Editing a minibinder against a bacterial cupin domain

The surface in question is a beta strand and its neighbouring loops on a bacterial cupin domain-containing protein, and an 84-residue minibinder covers it. All structures and effects on binding described here are computed by a structure prediction model, not measured in a laboratory.

Target sequence: MTFEPCSRSDWHTHPLGQTLIVTSGCGLHQRWGGAIEEIRLGDVVTVGPDEKHWHGAAPTTAMTHIAIQEALDGRAVDWLEKVSDEQYEGERAAASADDE

Starting binder sequence: SDSDEGVEVKVKEEDGRIEFRAEKVVPRNASVRELLEAIIALIRREKEVIRENPNYEARLVELDITIEKDSIELELTLTMKKKQ

The predicted pose of the binder on its target:
């Protein structure tokens, strides 16, 4: 049975940026034009003003996180297109940080 | 029974998936205690929904904190999927 990706946001921007704090599990985050990055317990992700991105749970692992954003003149987010299944299943970032 | 203390709740169940949303708004100048109490109220509702649906497992929990001019909006979103 094919496992539907679920629990992911649309592509979007925040006029004053956004901070994500992962408090449990494993999620995914992708900036437009970049590779998909896994984010885990204790990771903090910051996105800048008007930076297009999405985030959600990994396919098989639940995620809990806090999202903090500030509104500019009553607008905190601009929702864009849906993240397609092909995009969600796209290339993951290499685990190059460890060199191990 | 009649006092969720300003927590607005929406629940949607469709195709083996439950989406739960609870919202609470506090003043921008709320004390730390008031903010924590609001967050705790949202978490209590989340835990109740999880407990009430033992055939479902949580897949995504998000606490959105949106800072507005005169208020802080708190929204807890829970997505659950039916266990296999």
């Amino acid at each position: 049975m094919t496992f539907e990706p679920c629990s992911r946001s649309d592509w979007h921007t925040h006029p004053l940026g956004q901070t994500l704090i992962v408090t449990s599990g494993c999620g995914l985050h992708q900036r437009w034009g970049g590779a998909i990055e896994e984010i885990r317990l204790g990771d903090v992700v910051t996105v800048g003003p008007d930076e297009k991105h999405w985030h959600g749970a990994a396919p098989t692992t639940a995620m809990t996180h806090i999202a903090i954003q500030e509104a500019l003149d009553g607008r905190a987010v601009d929702w864009l297109e849906k993240v397609s299944d092909e995009q969600y299943e796209g290339e993951r970032a290499a685990a190059s940080a460890d060199d191990e | 029974s009649d006092s969720d203390e300003g927590v607005e709740v929406k629940v949607k169940e469709e195709d083996g998936r439950i989406e739960f949303r609870a919202e609470k708004v506090v003043p921008r100048n709320a004390s730390v205690r008031e903010l924590l109490e609001a967050i705790i109220a949202l978490i209590r509702r989340e835990k109740e929904v999880i407990r009430e649906n033992p055939n479902y497992e949580a897949r995504l929990v998000e606490l959105d904190i949106t800072i507005e001019k005169d208020s802080i909006e708190l929204e807890l979103t829970l997505t659950m999927k039916k266990k296999q």

The binder's third strand runs beside the target's, with binder R59, V61, L63, I65 and I67 making backbone hydrogen bonds along the stretch from target M63 to A71. Edits always name binder residues. Each design is built from and compared with the reference, the best design so far, which at first is the starting binder.

Design 1. What happens with T66Q/I67R, in the third strand?

Prediction: The pair is predicted to be severely damaging. In the reference, binder T66 hydrogen-bonds to target Q69, while binder I67 pairs its backbone with target Q69 and A71 and rests against E70. The edited binder cannot be placed reliably, so its contacts are unknown. Both edits remove beta-branched residues, which favor strands, and this may weaken the pairing. Their effects cannot be separated.

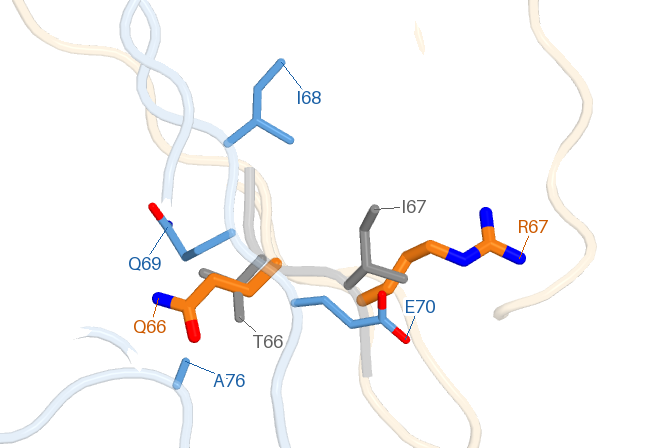
T66Q/I67R laid onto the reference pose near target I68, Q69, E70 and A76, with old side chains gray, new ones orange and target residues blue. The close-ups each come from a single predicted structure, whose polar contacts are dashed; the text counts only contacts that most of the models share.

Design 2. How does V61N, earlier in that strand, fare?

Prediction: Predicted affinity decreases sharply. Binder V61 bonds through its backbone to target M63 and H65, and its side chain lies against target T64. With asparagine, the model finds no trustworthy arrangement of the complex. A polar residue with little tendency to form strands probably suits this paired segment poorly.

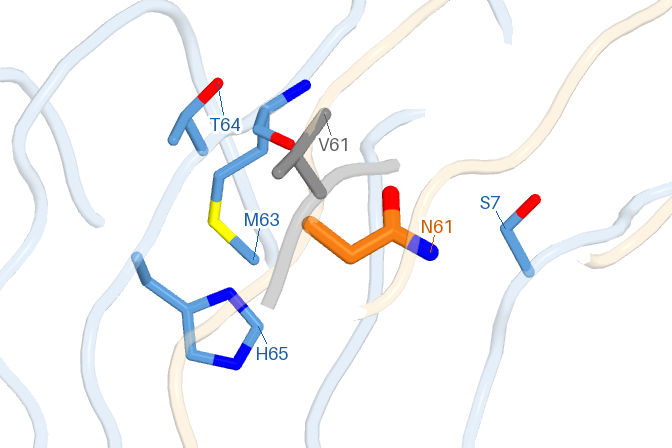
V61N laid onto the reference pose, beside target S7, M63, T64 and H65.

Design 3. What follows from A58V/E68F, at opposite ends of the third strand?

Prediction: This design ranks much higher and becomes the reference. Binder position 58 only grazes target A62, before and after. In the binder's loop, E68 merely brushes target A71 and G74, whereas F68 settles against both. A backbone hydrogen bond from binder I65 to target Q69 disappears. Covering small target residues with a nonpolar group may help, as may valine's preference for strands, but neither edit is tested alone.

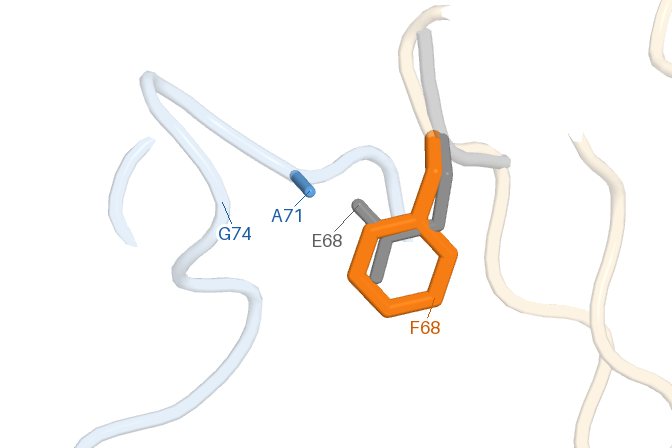
E68F with target A71 and G74.

Design 4. What is the effect of R17Q, in the second strand?

Prediction: The edit is predicted to be neutral, and the reference keeps R17. That arginine makes faint contact with target E4, C6 and S7, and glutamine still reaches E4 and C6. The positive charge appears dispensable, despite the acidic neighbour.

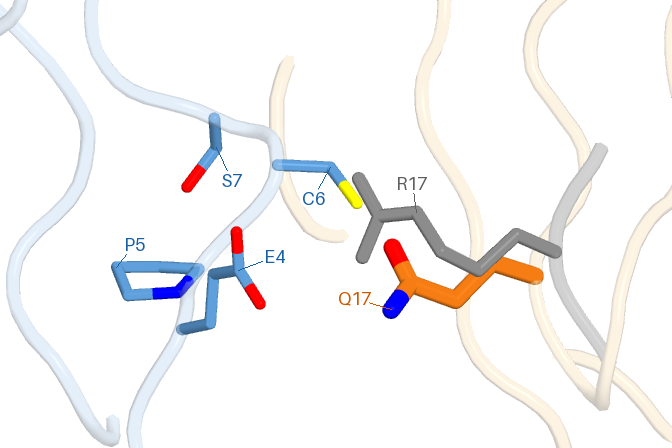
R17Q with target E4, P5, C6 and S7.

Design 5. And R17V, at the same position?

Prediction: By the model, this binder is less likely to bind, so R17 stays. Valine retains only a light touch on target E4. Since glutamine serves as well as arginine, length or polarity may matter here, although such faint contacts are weak evidence for a cause.

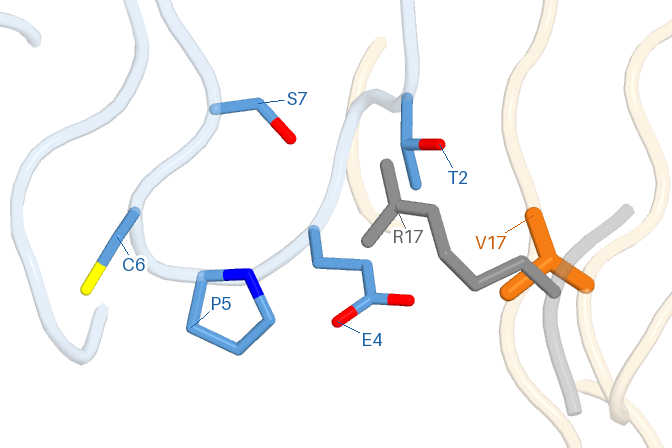
R17V with target T2, E4, P5, C6 and S7.

Design 6. What does D64P do in the middle of the third strand?

Prediction: It is predicted to be deleterious and is not kept. Binder D64 hydrogen-bonds to target Q69, while proline only skims A67 and Q69. Next door, binder I65 regains a backbone bond to target Q69 but loses its packing with I68. Proline has no polar side chain and restricts the backbone, so both the missing aspartate bond and a distorted strand could contribute.

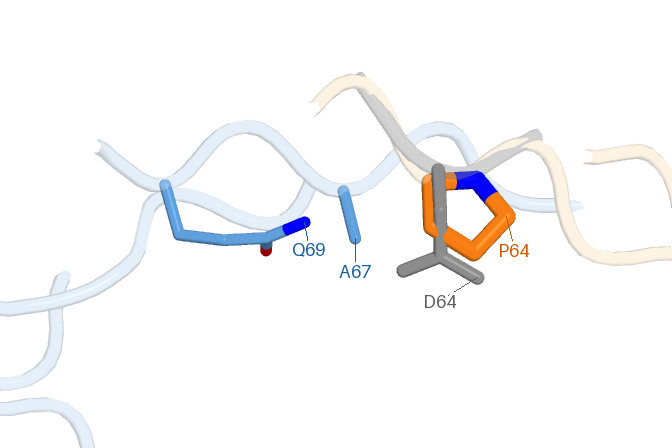
D64P with target A67 and Q69.

Design 7. How does K12P, in the first strand, compare?

Prediction: It is predicted to be tolerated, with no clear gain, and K12 remains. Neither lysine nor proline stays in contact with the target, though binder L60 picks up a contact with target H65. Proline plausibly costs less here than at binder position 64 because this residue lies outside the strand that pairs with the target.

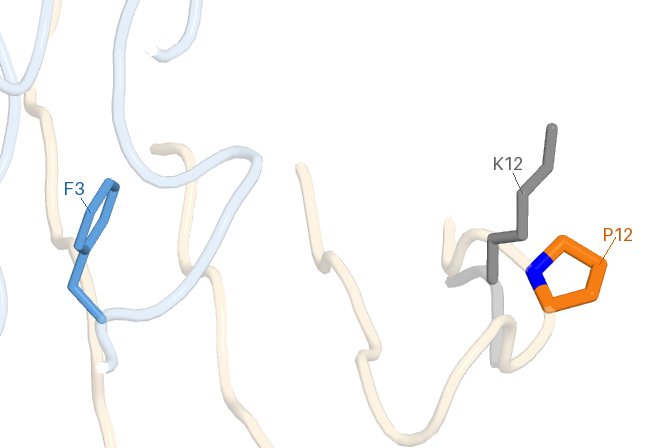
K12P with target F3.

Design 8. What comes of V61A/F68E, in the third strand and the following loop?

Prediction: Predicted affinity decreases, and the reference stands. Binder A61 preserves the backbone pairing with target M63 and H65 and the contact with T64, even adding a backbone bond to H65. Glutamate at binder position 68 only brushes target A71 and G74, where phenylalanine sat closely. Packing also lapses between binder I65 and target I66, and between binder T66 and target Q69. Either edit could loosen the interface.

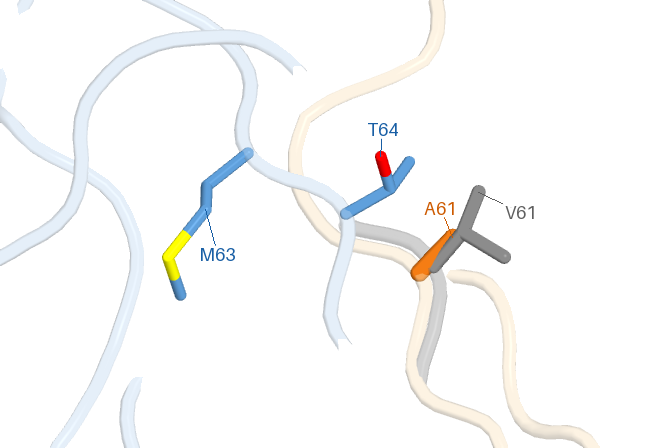
V61A with target M63 and T64.

Design 9. What about L60A/I65K/I67L, all in the third strand?

Prediction: The combination ranks far lower, and the model gives it no dependable placement. In the reference, binder L60 lies against target S7 and M63, binder I65 against target I66 and I68, and binder I67 against target E70. The edits shrink the first side chain, charge the second and remove beta-branching from the third. Lost nonpolar packing is a reasonable explanation, though no single edit can be blamed.

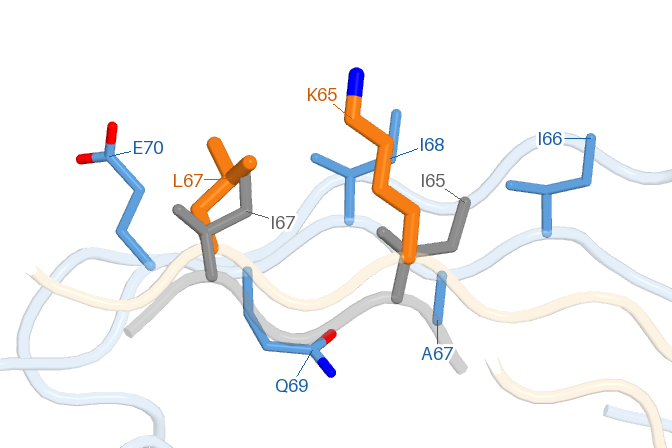
I65K and I67L with target I66, A67, I68, Q69 and E70.

Design 10. What does L60K do by itself?

Prediction: The edit is predicted to be damaging, so L60 is retained. Leucine fits closely against target S7 and M63, but lysine makes only glancing contact with them. Binder R59 also loses its hydrogen bond to the backbone of target P59. The site seems to prefer a compact hydrophobic group to a flexible, charged one.

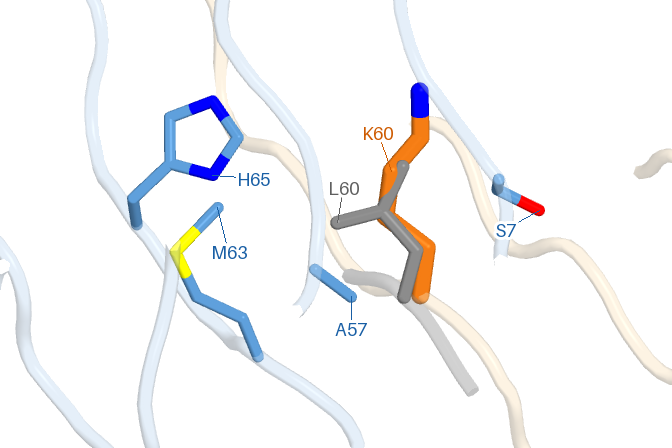
L60K with target S7, A57, M63 and H65.

Design 11. How does I65Y, further along the strand, perform?

Prediction: The tyrosine design ranks lower and is set aside. It maintains the backbone bonds to target A67 and Q69 and the packing with I68, but gives up isoleucine's contact with target I66. A branched aliphatic side chain probably matches these target isoleucines better than a flat ring does.

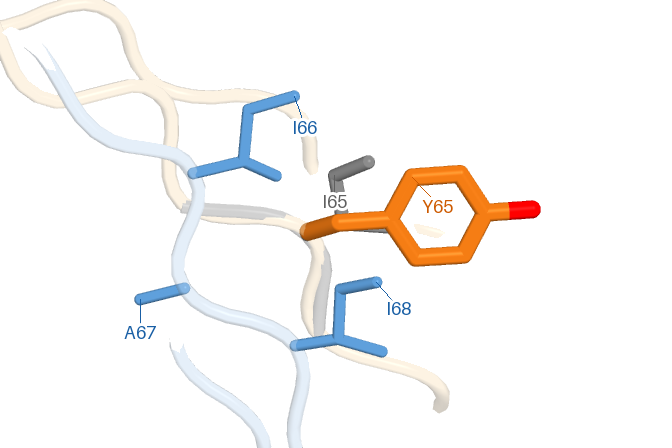
I65Y with target I66, A67 and I68.

Design 12. What results from T79F, in the fourth strand?

Prediction: The edit is predicted to be beneficial, and this design becomes the reference. Threonine lightly touches target S7, while phenylalanine has no persistent target contact in this design. Binder L60, however, now also lies against target H65. The benefit may be indirect, through the binder's own packing, but the contacts do not establish that.

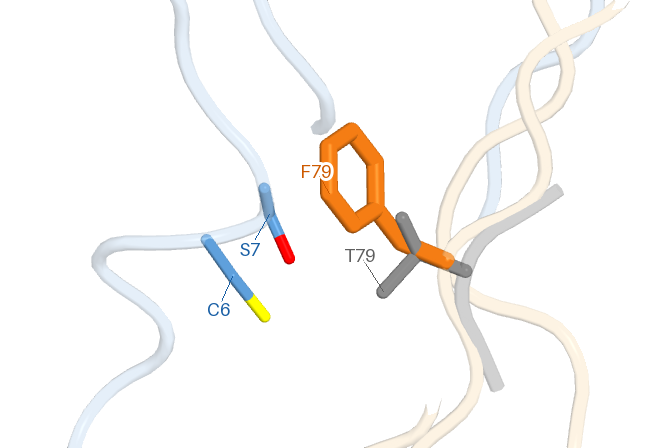
T79F with target C6 and S7.

Design 13. How do the third-strand edits V58F/E62H fare together?

Prediction: The model makes this design much less likely to bind, and neither edit is kept. Binder F58 sits more closely against target A62 than valine does. Binder E62 hydrogen-bonds to target H55 and H65 and lies against H65 and A67, but histidine retains only the packing with H65. Target H65 also loses its contact with binder L60 and a backbone bond with binder V61. A carboxylate is a good partner for histidines, so its removal may be costly, though the bulkier F58 could share the blame.

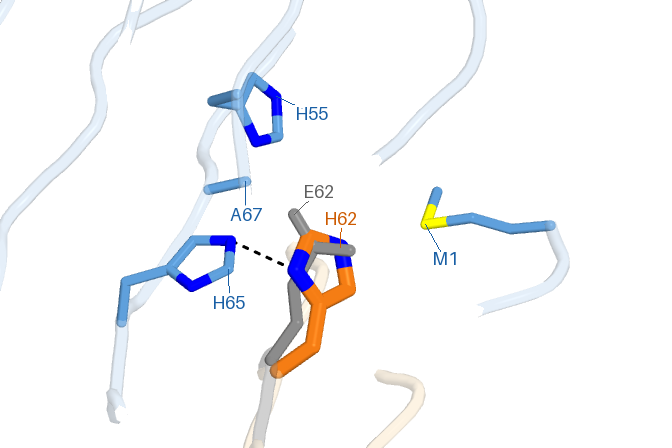
E62H with target M1, H55, H65 and A67.

Design 14. What changes with K12R, back in the first strand?

Prediction: Predicted affinity is essentially unchanged, as is the reference. Arginine reaches target F3, whereas lysine has no lasting contact. With lysine, proline and arginine all comparable, this position appears to contribute little.

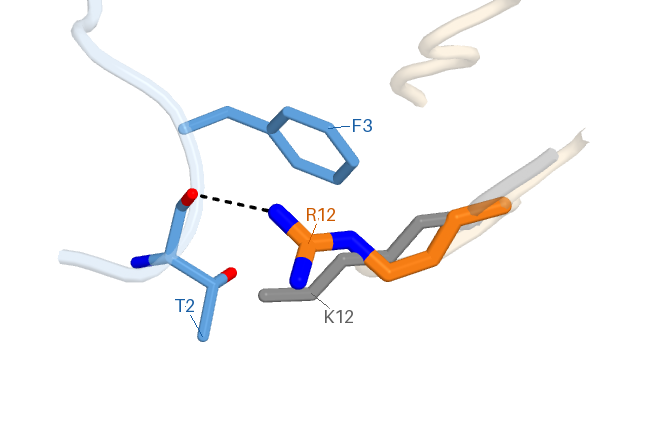
K12R with target T2 and F3.

Design 15. What is the outcome of F68V, in the loop after the third strand?

Prediction: It ranks about level with the reference, which keeps F68. Valine only grazes target A71, giving up the ring's close fit with A71 and G74. That fit is therefore unlikely to be essential. The gain in design 3 may owe more to removing glutamate, or to A58V, than to the ring itself.

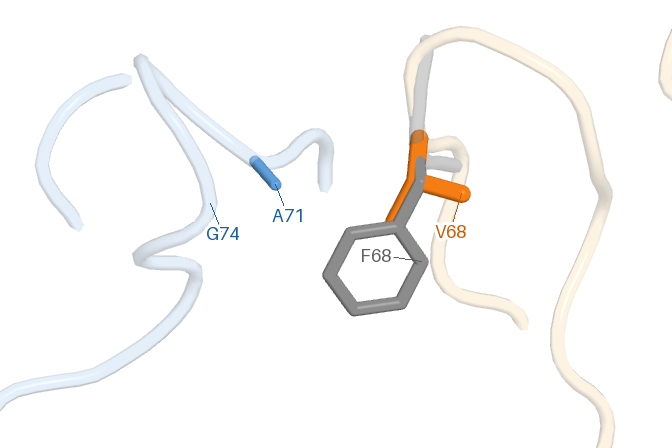
F68V with target A71 and G74.

Design 16. What happens with V58I/I65K/K81R, across the third and fourth strands?

Prediction: Predicted affinity decreases steeply, and all three edits are dropped. Binder position 58 still just brushes target A62. Binder K65 keeps the backbone pairing and the contact with target I68 but, like tyrosine, loses target I66. Binder R81 reaches target E4, unlike the lysine it replaces, and binder R17 forms a salt bridge with E4. These additions do not compensate. Putting a charge beside the target's isoleucines is a plausible cause, although I65K is not isolated.

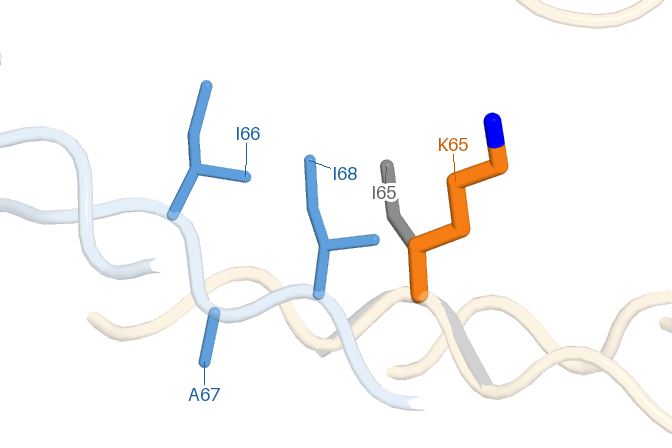
I65K with target I66, A67 and I68.

Design 17. How does R59Q/I67F, near the two ends of the third strand, compare?

Prediction: The pair is predicted to be strongly deleterious and is discarded. Binder Q59 keeps the backbone pairing with target M63 but loses arginine's hydrogen bonds to the backbone of target A58 and P59. Binder F67 preserves isoleucine's contacts and adds target I68. Elsewhere, binder L60 loses target S7, and binder E62 loses its bond to target H55. Arginine's reach and hydrogen-bond donors may anchor the target loop, though the new ring could also shift the strand.

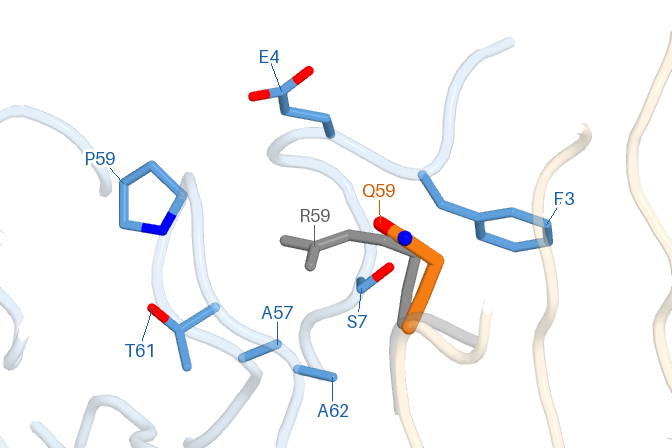
R59Q with target F3, E4, S7, A57, P59, T61 and A62.

Design 18. What follows from V7I/E19V/I43T, in a loop, the second strand and the second helix, respectively?

Prediction: The set is predicted to be advantageous and becomes the reference. Binder positions 7 and 43 make no sustained target contact before or after. Neither does binder E19, but V19 lies against target C6. Binder V61 loses a backbone bond to target H65. Valine is a suitable nonpolar neighbour for cysteine, yet the other edits could act through the binder's fold, so the credit belongs to the set.

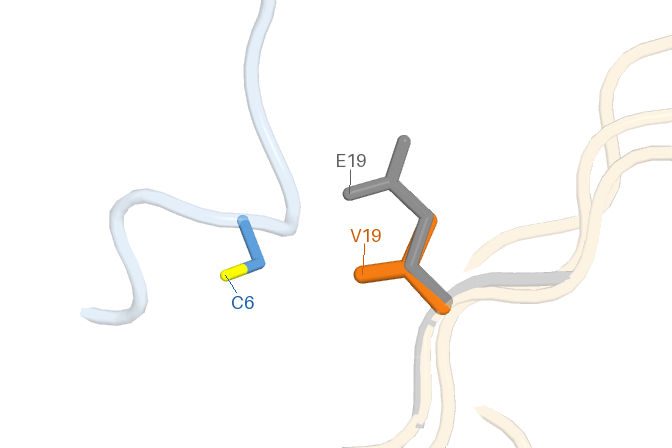
E19V with target C6.

Design 19. What is the effect of L60K/F79E/K81R, in the third and fourth strands?

Prediction: This design ranks lower, leaving the reference in place. Binder L60 by now lies against target S7, A57, M63 and H65, whereas lysine loses A57 and only skims the rest. Binder F79, which in this reference rests against target C6, gives way to a glutamate that hydrogen-bonds to target S7. Binder position 81 loses its faint contact with target E4. The result agrees with L60K alone and leaves the effects of the other edits unresolved.

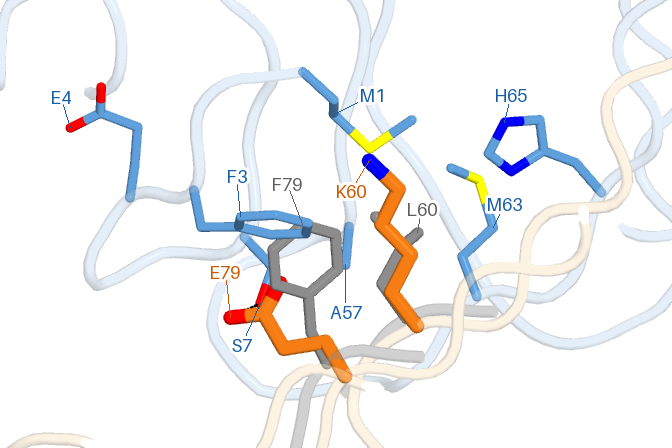
L60K and F79E with target M1, F3, E4, S7, A57, M63 and H65.

The best design overall is design 18, which carries V7I/E19V/I43T/A58V/E68F/T79F. It ranks far higher than the starting binder, and the model is confident of its interface.

Final binder sequence: SDSDEGIEVKVKEEDGRIVFRAEKVVPRNASVRELLEAIIALTRREKEVIRENPNYEVRLVELDITIFKDSIELELTLFMKKKQ

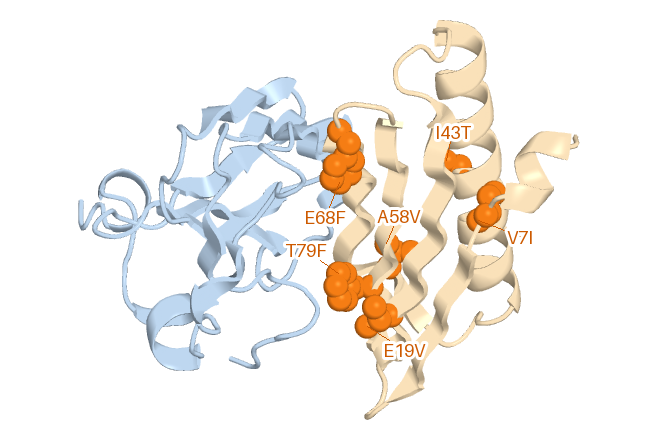
The whole final complex, with the target pale blue, the binder pale orange and the side chains that differ from the start as orange spheres.

Above all, the predictions favor an intact binder strand paired with target M63 through A71. Along it, single edits support leucine at binder position 60 against target S7, A57, M63 and H65, a strand-forming residue such as valine at 61 beside target T64, aspartate at 64 for target Q69, and isoleucine at 65 against target I66 and I68. Combined edits suggest, less firmly, keeping binder R59 for the backbone of the target loop around P59, binder E62 for target H55 and H65, and binder T66 and I67 near target Q69 and E70. In the final model, binder R59 also forms a salt bridge with target E4.

Around that strand, the predictions favor phenylalanine at binder position 79, which joins binder V19 against target C6, although V19 and V58 are supported only in combination. Binder position 68 accepts phenylalanine or valine, position 17 does better with a long polar side chain than with valine, and position 12 is permissive. The predictions argue against proline or asparagine at the tested sites in the paired strand, lysine on its hydrophobic contacts and tyrosine at binder position 65. They also argue against giving up those central interactions for extra contacts at the rim.